The target is a metal-dependent hydrolase from Desulfobacteraceae, possibly just one domain of it. The site is a largely hydrophobic face formed by helices and an adjoining strand, with an acidic patch on one side.

Target sequence: MQKRWGSLSDKGTVTLNTDLIGAPKECIEYVIMHELCHLKYNDHSPDFYKYLDSVIPGWERIKHKL

The starting binder is a nanobody: QVQLQESGGGLVQAGGSLRLSCAASGSTDSIELMGWYRQAPGKQRELVAHSSRGGTTYYADSVKGRFTISRDNAKNTVYLQMNSLKPEDTAVYYCNAISRESYYELTIYWGQGTQVTVSS

Predicted structure:
């Protein structure tokens, strides 16, 4: 089961997993930006990841630090 | 609470330029990210550009090289310089701010939107 680092509510709240305490700032921003991409694609389809790649080039490297 | 006020939209011919501004007021010390989204009729709202408090910028591929986001932290204002505009850039442009409520919780704030129309 993959770890869930954040969520986006219908009311526009981004909630971060408490396990992110002490994570590098770029990792926190990655999680925030990942959740914001769900405003356009509400799943983890190939289109979602193409969009994520466009807005955060190299996001996989950042995610691996988590 | 954060309030956002956009300005600078309008009608421009293809190849032209516009500069959007968005001023934030209220609890602005908590803002982590400010930026711009856009929504064309019948489409989902999509990111155009974001700027973090630390100066990191994020752009959609469709605008890279043409649009530049900048931020004046002293005025709590973000700008979007839009050059080489194309008809496909036609949309309502929304300012947004991502404000930290706690270490683990952030709220998304939106402006009312400003229309950008690019004619061929």

All structures and effects described here come from computation, and none from experiment. Residues are numbered sequentially along each chain, not by an antibody scheme.

At the start, CDR3 lies along the target's strand, with binder Y104, L106 and I108 making backbone hydrogen bonds to target L16, V14 and G12, respectively. CDR2 meets the helix carrying target E29 and M33, while the framework rests against target L39, K40, S54 and V55. Each variant is built on, and compared with, the best design so far, which I call the template.

My guess from the models is that Y59->A + L106->Q weakens binding. In CDR3, L106 packs against target V14, L16 and I32. Glutamine keeps the backbone bond but loses L16, and it brings a polar amide into greasy surroundings. Position 59 in CDR2 only grazes target S54 and V55 with either side chain, so I suspect the glutamine, although the pair does not isolate it.

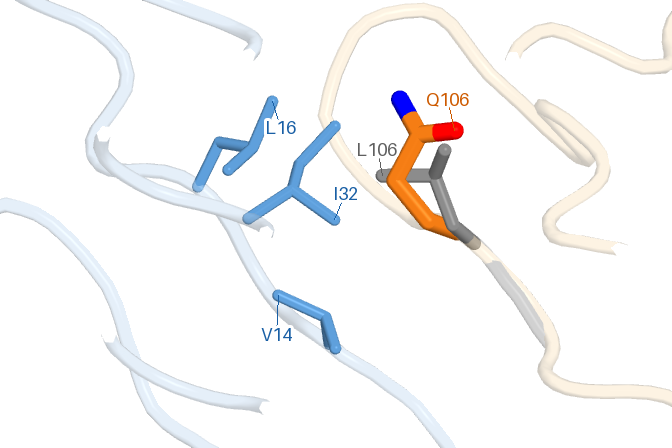
L106->Q beside target V14, L16 and I32, with the old side chain gray, the new one orange and target residues blue. Here and below, any dashes link polar atoms that lie close in one sampled model; the text follows the consensus of the predictions, so the two can differ.

As long as Y58->R + Y104->L is included, the binder is expected to underperform the template. Y58 in CDR2 hydrogen-bonds to target E29 and rests on M33 and I56, whereas arginine hardly engages the surface. Binder K64 also loses its bond to target S54. Leucine at 104 preserves the old contacts and adds packing against target L16, which makes position 58 the likelier source of trouble.

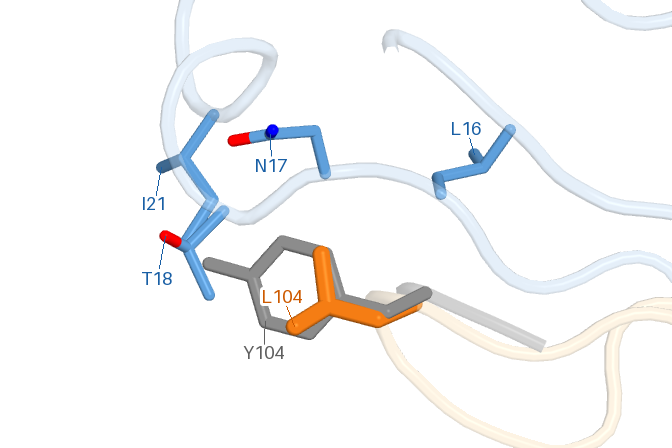
Y104->L with target L16, N17, T18 and I21.

In the predictions, S52->R appears to compromise binding severely. This CDR2 serine sits just within reach of target E29, so a positive charge might seem a natural partner. Yet the variant cannot be placed reliably on the target, leaving no new contacts to interpret. Arginine may simply be too large to fit here without disturbing its neighbours.

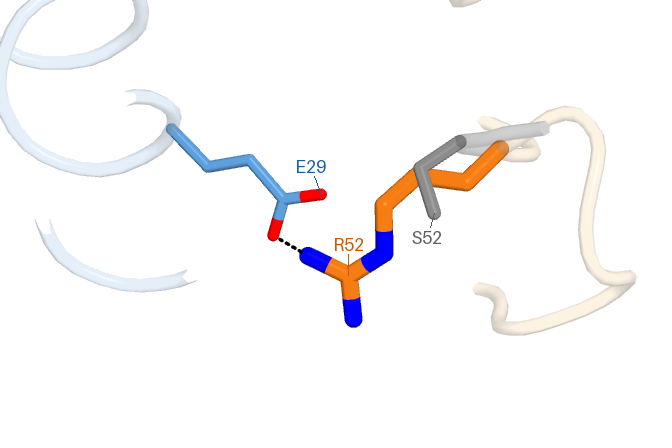
S52->R beside target E29.

L106->M is predicted to weaken binding to the target. Methionine retains the backbone bond to target V14 and still touches L16 and I32, but it no longer packs against V14. Both side chains are hydrophobic, so shape seems to matter, with the forked end of leucine reaching all three partners at once.

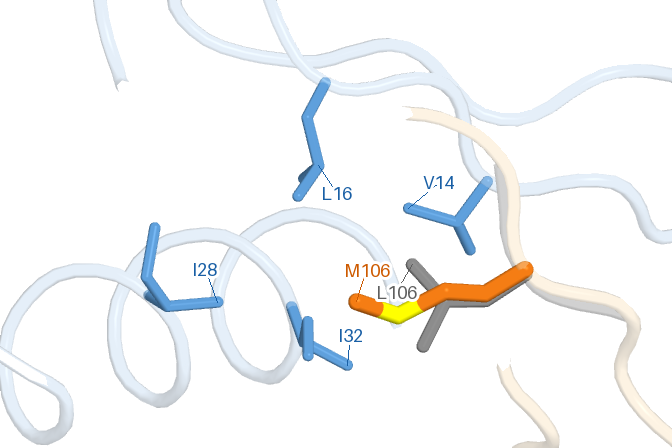
L106->M among target V14, L16, I28 and I32.

Under T56->R + Y103->F, modelled binding is better. In CDR2, threonine scarcely reaches target E29, while arginine forms a salt bridge with it and lies against E26, a good match for the acidic patch. In CDR3, removing the hydroxyl at 103 costs a hydrogen bond to the backbone of target G22, but the ring now contacts L20 and I28 as well as I21. Binder Q44 also gains a bond to the backbone of target K40. Either edit could account for the gain, and both go into the new template.

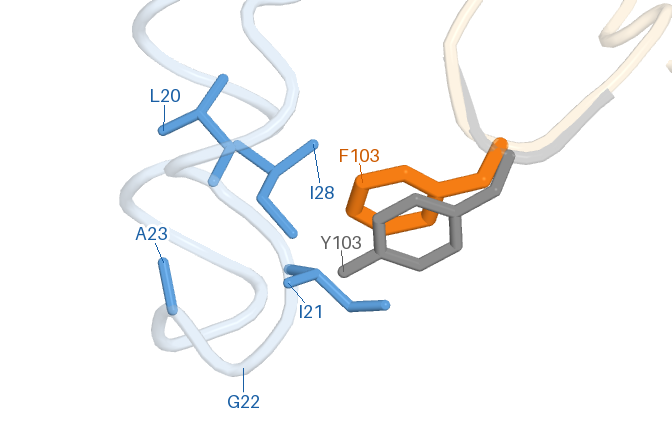
Y103->F with target L20, I21, G22, A23 and I28.

If R56->S + Y58->E goes ahead, the template is expected to remain by far the better binder. The variant has no dependable docked arrangement. It gives up both the arginine that pairs with target E29 and the ring that covers M33 and I56. It also introduces a carboxylate near the acidic patch, where repulsion is plausible.

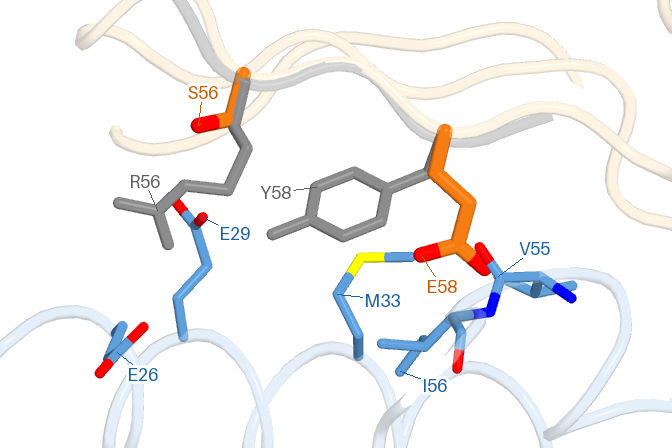
R56->S + Y58->E, laid onto the template's pose, with target E26, E29, M33, V55 and I56.

By the calculations, F103->Y + I108->F appears to compromise binding badly. Tyrosine at 103 recovers its bond to target G22 and loses L20 and I28. Further along CDR3, phenylalanine at 108 keeps the isoleucine's contacts and adds target L8 and L39. The contacts do not explain so large a drop. The bigger ring may strain the fit, but its effect cannot be separated from the reversion at 103.

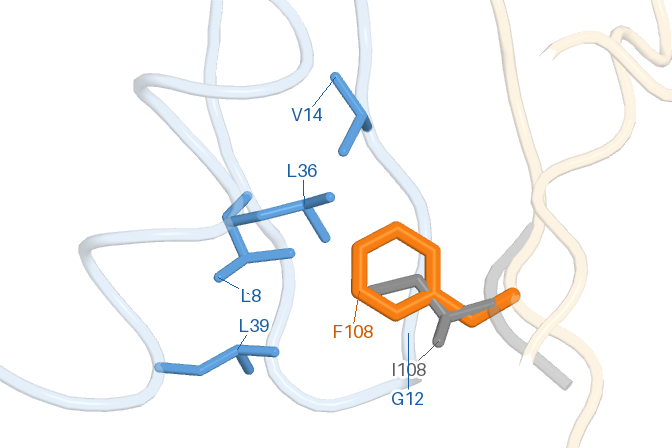
I108->F among target L8, G12, V14, L36 and L39.

R56->D + F103->E greatly weakens predicted binding, and no trustworthy complex emerges. The template's contacts suggest two reasons. Aspartate reverses the charge facing target E26 and E29, and glutamate puts a charge where the phenyl ring meets L20, I21 and I28, side chains that offer nothing in return for stripping away its water.

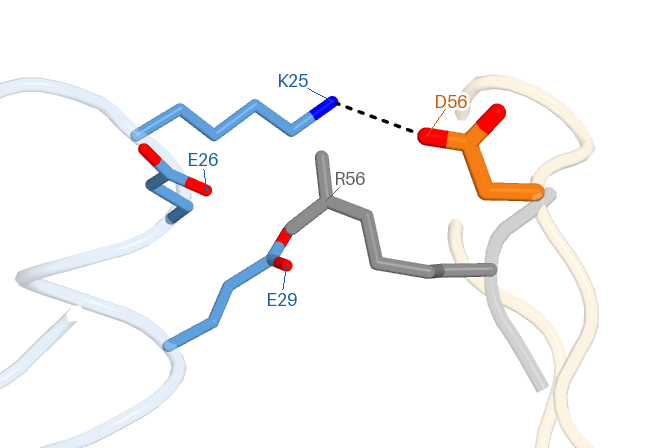
R56->D near target K25, E26 and E29.

Under Y104->D, computed binding is essentially unaffected. Aspartate keeps the backbone bond to target L16 and the packing against T18, and it also brushes L16. That a small acid can stand in for a large aromatic suggests this position works mainly through its main chain. The template keeps its tyrosine.

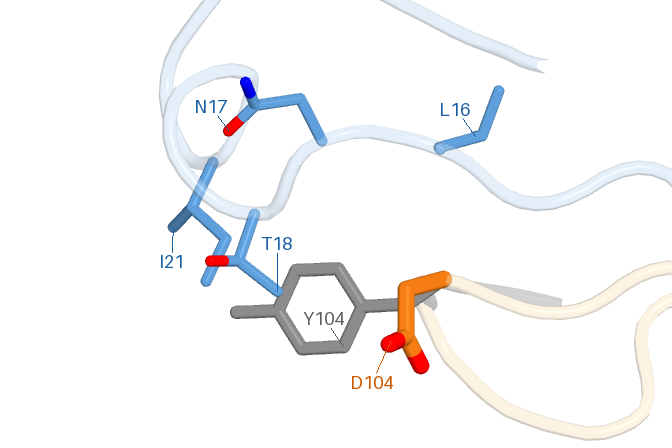
Y104->D with target L16, N17, T18 and I21.

If S52->R + R56->W is made, the template is predicted to bind much better than the variant. In the template, S52 hydrogen-bonds to target E29. Arginine at 52 turns that into a salt bridge, but tryptophan at 56 abandons E26 and E29 and only skims target I56. Binder Y58 gains target V55 while losing E29 and M33, and binder H50 loses M33 too. Moving the salt bridge this way seems to unsettle the surrounding CDR2 contacts.

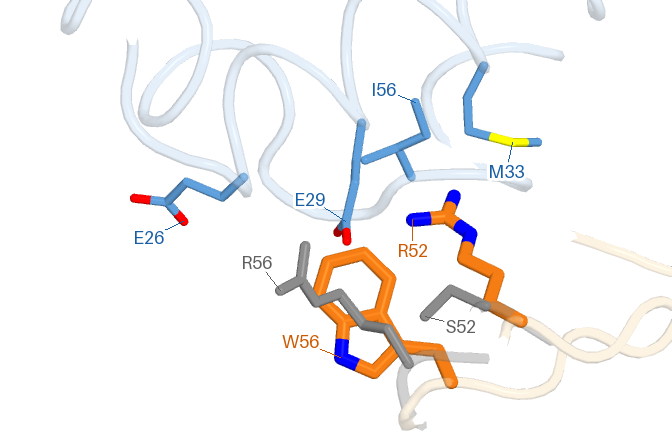
S52->R + R56->W with target E26, E29, M33 and I56.

My reading of the models is that R100->W strengthens binding. This CDR3 arginine lies near target L16, I28 and I32 but makes little contact with them. Tryptophan packs against all three, and its broad, uncharged ring presumably suits that hydrophobic patch better than a guanidinium group does. Binder H50 also picks up target L36. The framework bonds from Q44 to target K40 and from L47 to target Y51 disappear, evidently at an affordable cost. W100 joins the template.

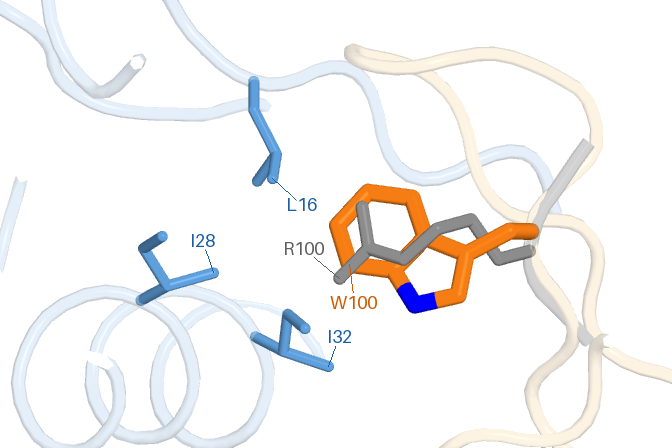
R100->W beside target L16, I28 and I32.

As long as L106->V is present, the binder is expected to fall far short of the template. Valine holds on to target V14 but, being one carbon shorter, reaches neither L16 nor I32. Binder L33 in CDR1 loses target I32 and M33, and binder H50 loses L36. Framework contacts with target K40 and Y51 return, apparently without making up for the looser centre.

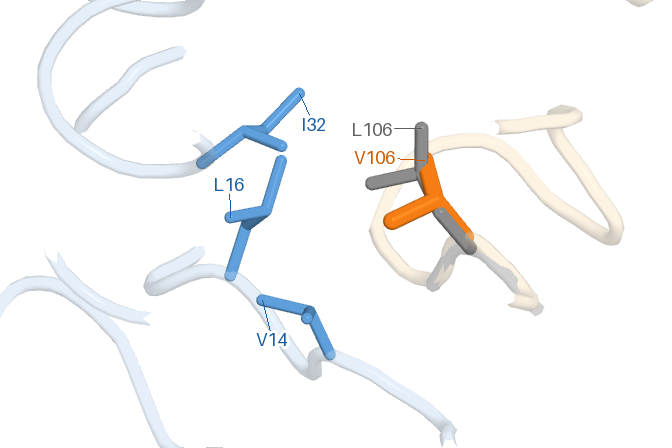
L106->V with target V14, L16 and I32.

As modelled, Y58->L appears to compromise binding heavily. In this template the tyrosine hydrogen-bonds to target E29 and packs against E29, M33, V55 and I56. Leucine keeps only M33, and binder S52 loses its own bond to E29. A new salt bridge from binder E32 to target K25 does not rescue the variant. Hydrophobicity alone seems insufficient at 58.

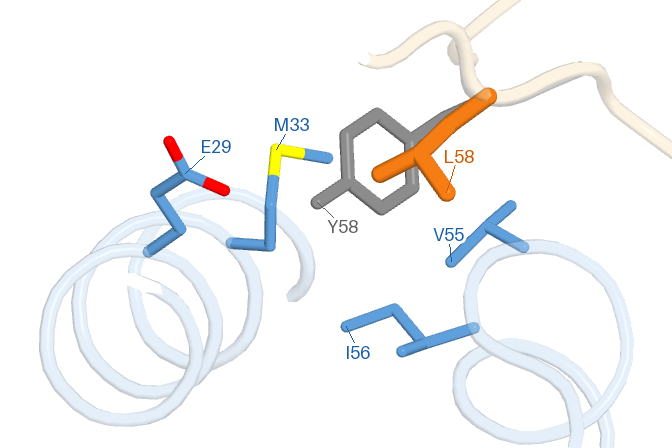
Y58->L with target E29, M33, V55 and I56.

Y58->I + L106->M sharply weakens computed binding. Isoleucine touches target M33 and V55 but has no hydroxyl for E29. Methionine keeps the backbone bond, while its side chain now packs only against target I32. Binder L33 and H50 also lose contacts with that helix. Both edits probably contribute, since methionine at 106 is already unfavourable alone on the starting design.

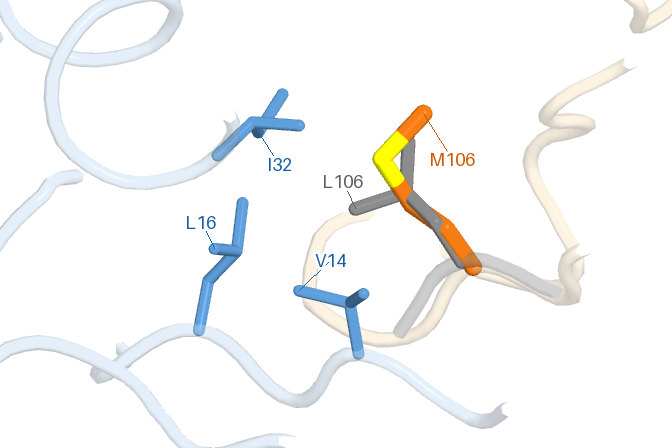
L106->M beside target V14, L16 and I32.

Under Y58->H, predicted binding is worse. Histidine is aromatic and can form hydrogen bonds, but it is shorter than tyrosine, misses target E29 and packs only against M33. Binder W100 loses target I32 as well. The penalty is milder than with leucine, perhaps because a flat, polar ring is a closer substitute, though their direct contacts do not distinguish them.

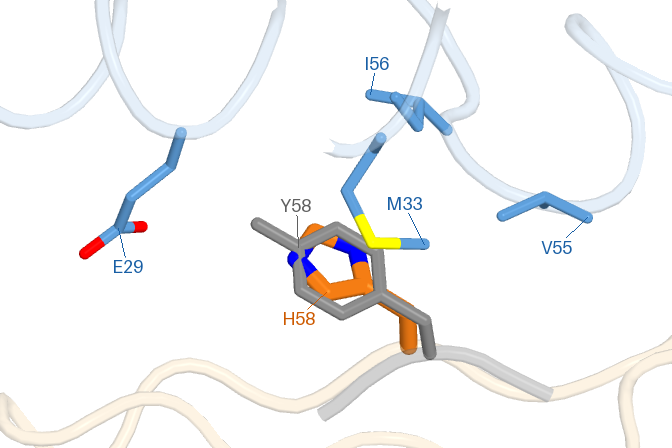
Y58->H with target E29, M33, V55 and I56.

If Y104->P goes ahead, the variant is expected to roughly match the template. Proline packs against target L16 and T18 and preserves the backbone bond to L16. Since proline has no amide hydrogen, that bond presumably uses its carbonyl, which fits the tolerance for aspartate here. A few contacts are traded elsewhere, and the edit is not carried forward.

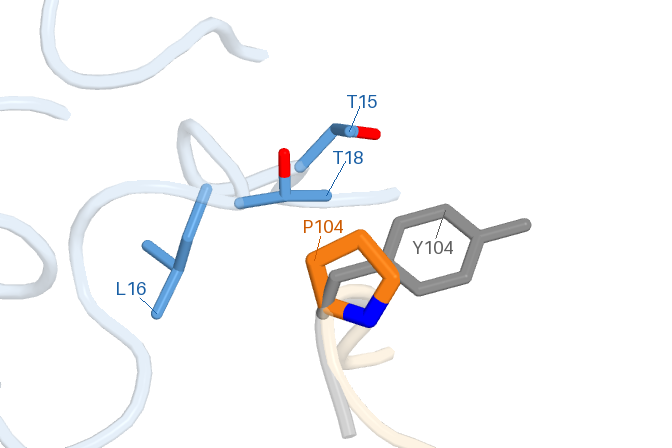
Y104->P with target T15, L16 and T18.

The best design overall carries T56->R + R100->W + Y103->F. Its interface is modelled with confidence, and it is predicted to bind far better than the starting nanobody.

Its sequence is: QVQLQESGGGLVQAGGSLRLSCAASGSTDSIELMGWYRQAPGKQRELVAHSSRGGRTYYADSVKGRFTISRDNAKNTVYLQMNSLKPEDTAVYYCNAISWESFYELTIYWGQGTQVTVSS

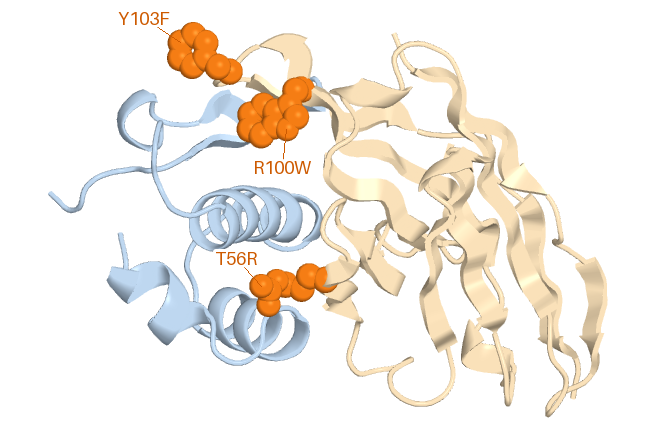
The whole final complex, with the target pale blue, the binder pale orange and the side chains changed by T56->R + R100->W + Y103->F as orange spheres.

Against this target, the predictions favor a CDR3 that pairs its backbone with the strand through positions 104, 106 and 108 and covers the neighbouring hydrophobic surface. That means tryptophan at 100 against target L16, I28 and I32, and leucine at 106, where glutamine, methionine and valine variants all fare worse. Phenylalanine at 103 and isoleucine at 108 belong to the preferred combination, though the evidence comes only from paired edits. The side chain at 104 has room to vary.

In CDR2, the models favor surrounding target E29 with a small serine at 52, a positive arginine at 56 and a tyrosine at 58, whose ring also covers target M33, V55 and I56. They argue against arginine at 52, any of the tested replacements for Y58, acids at 56 or 58 facing the acidic patch, and polar or charged groups in the hydrophobic centre. Extra framework contacts at the rim are not expected to repay the loss of that central packing.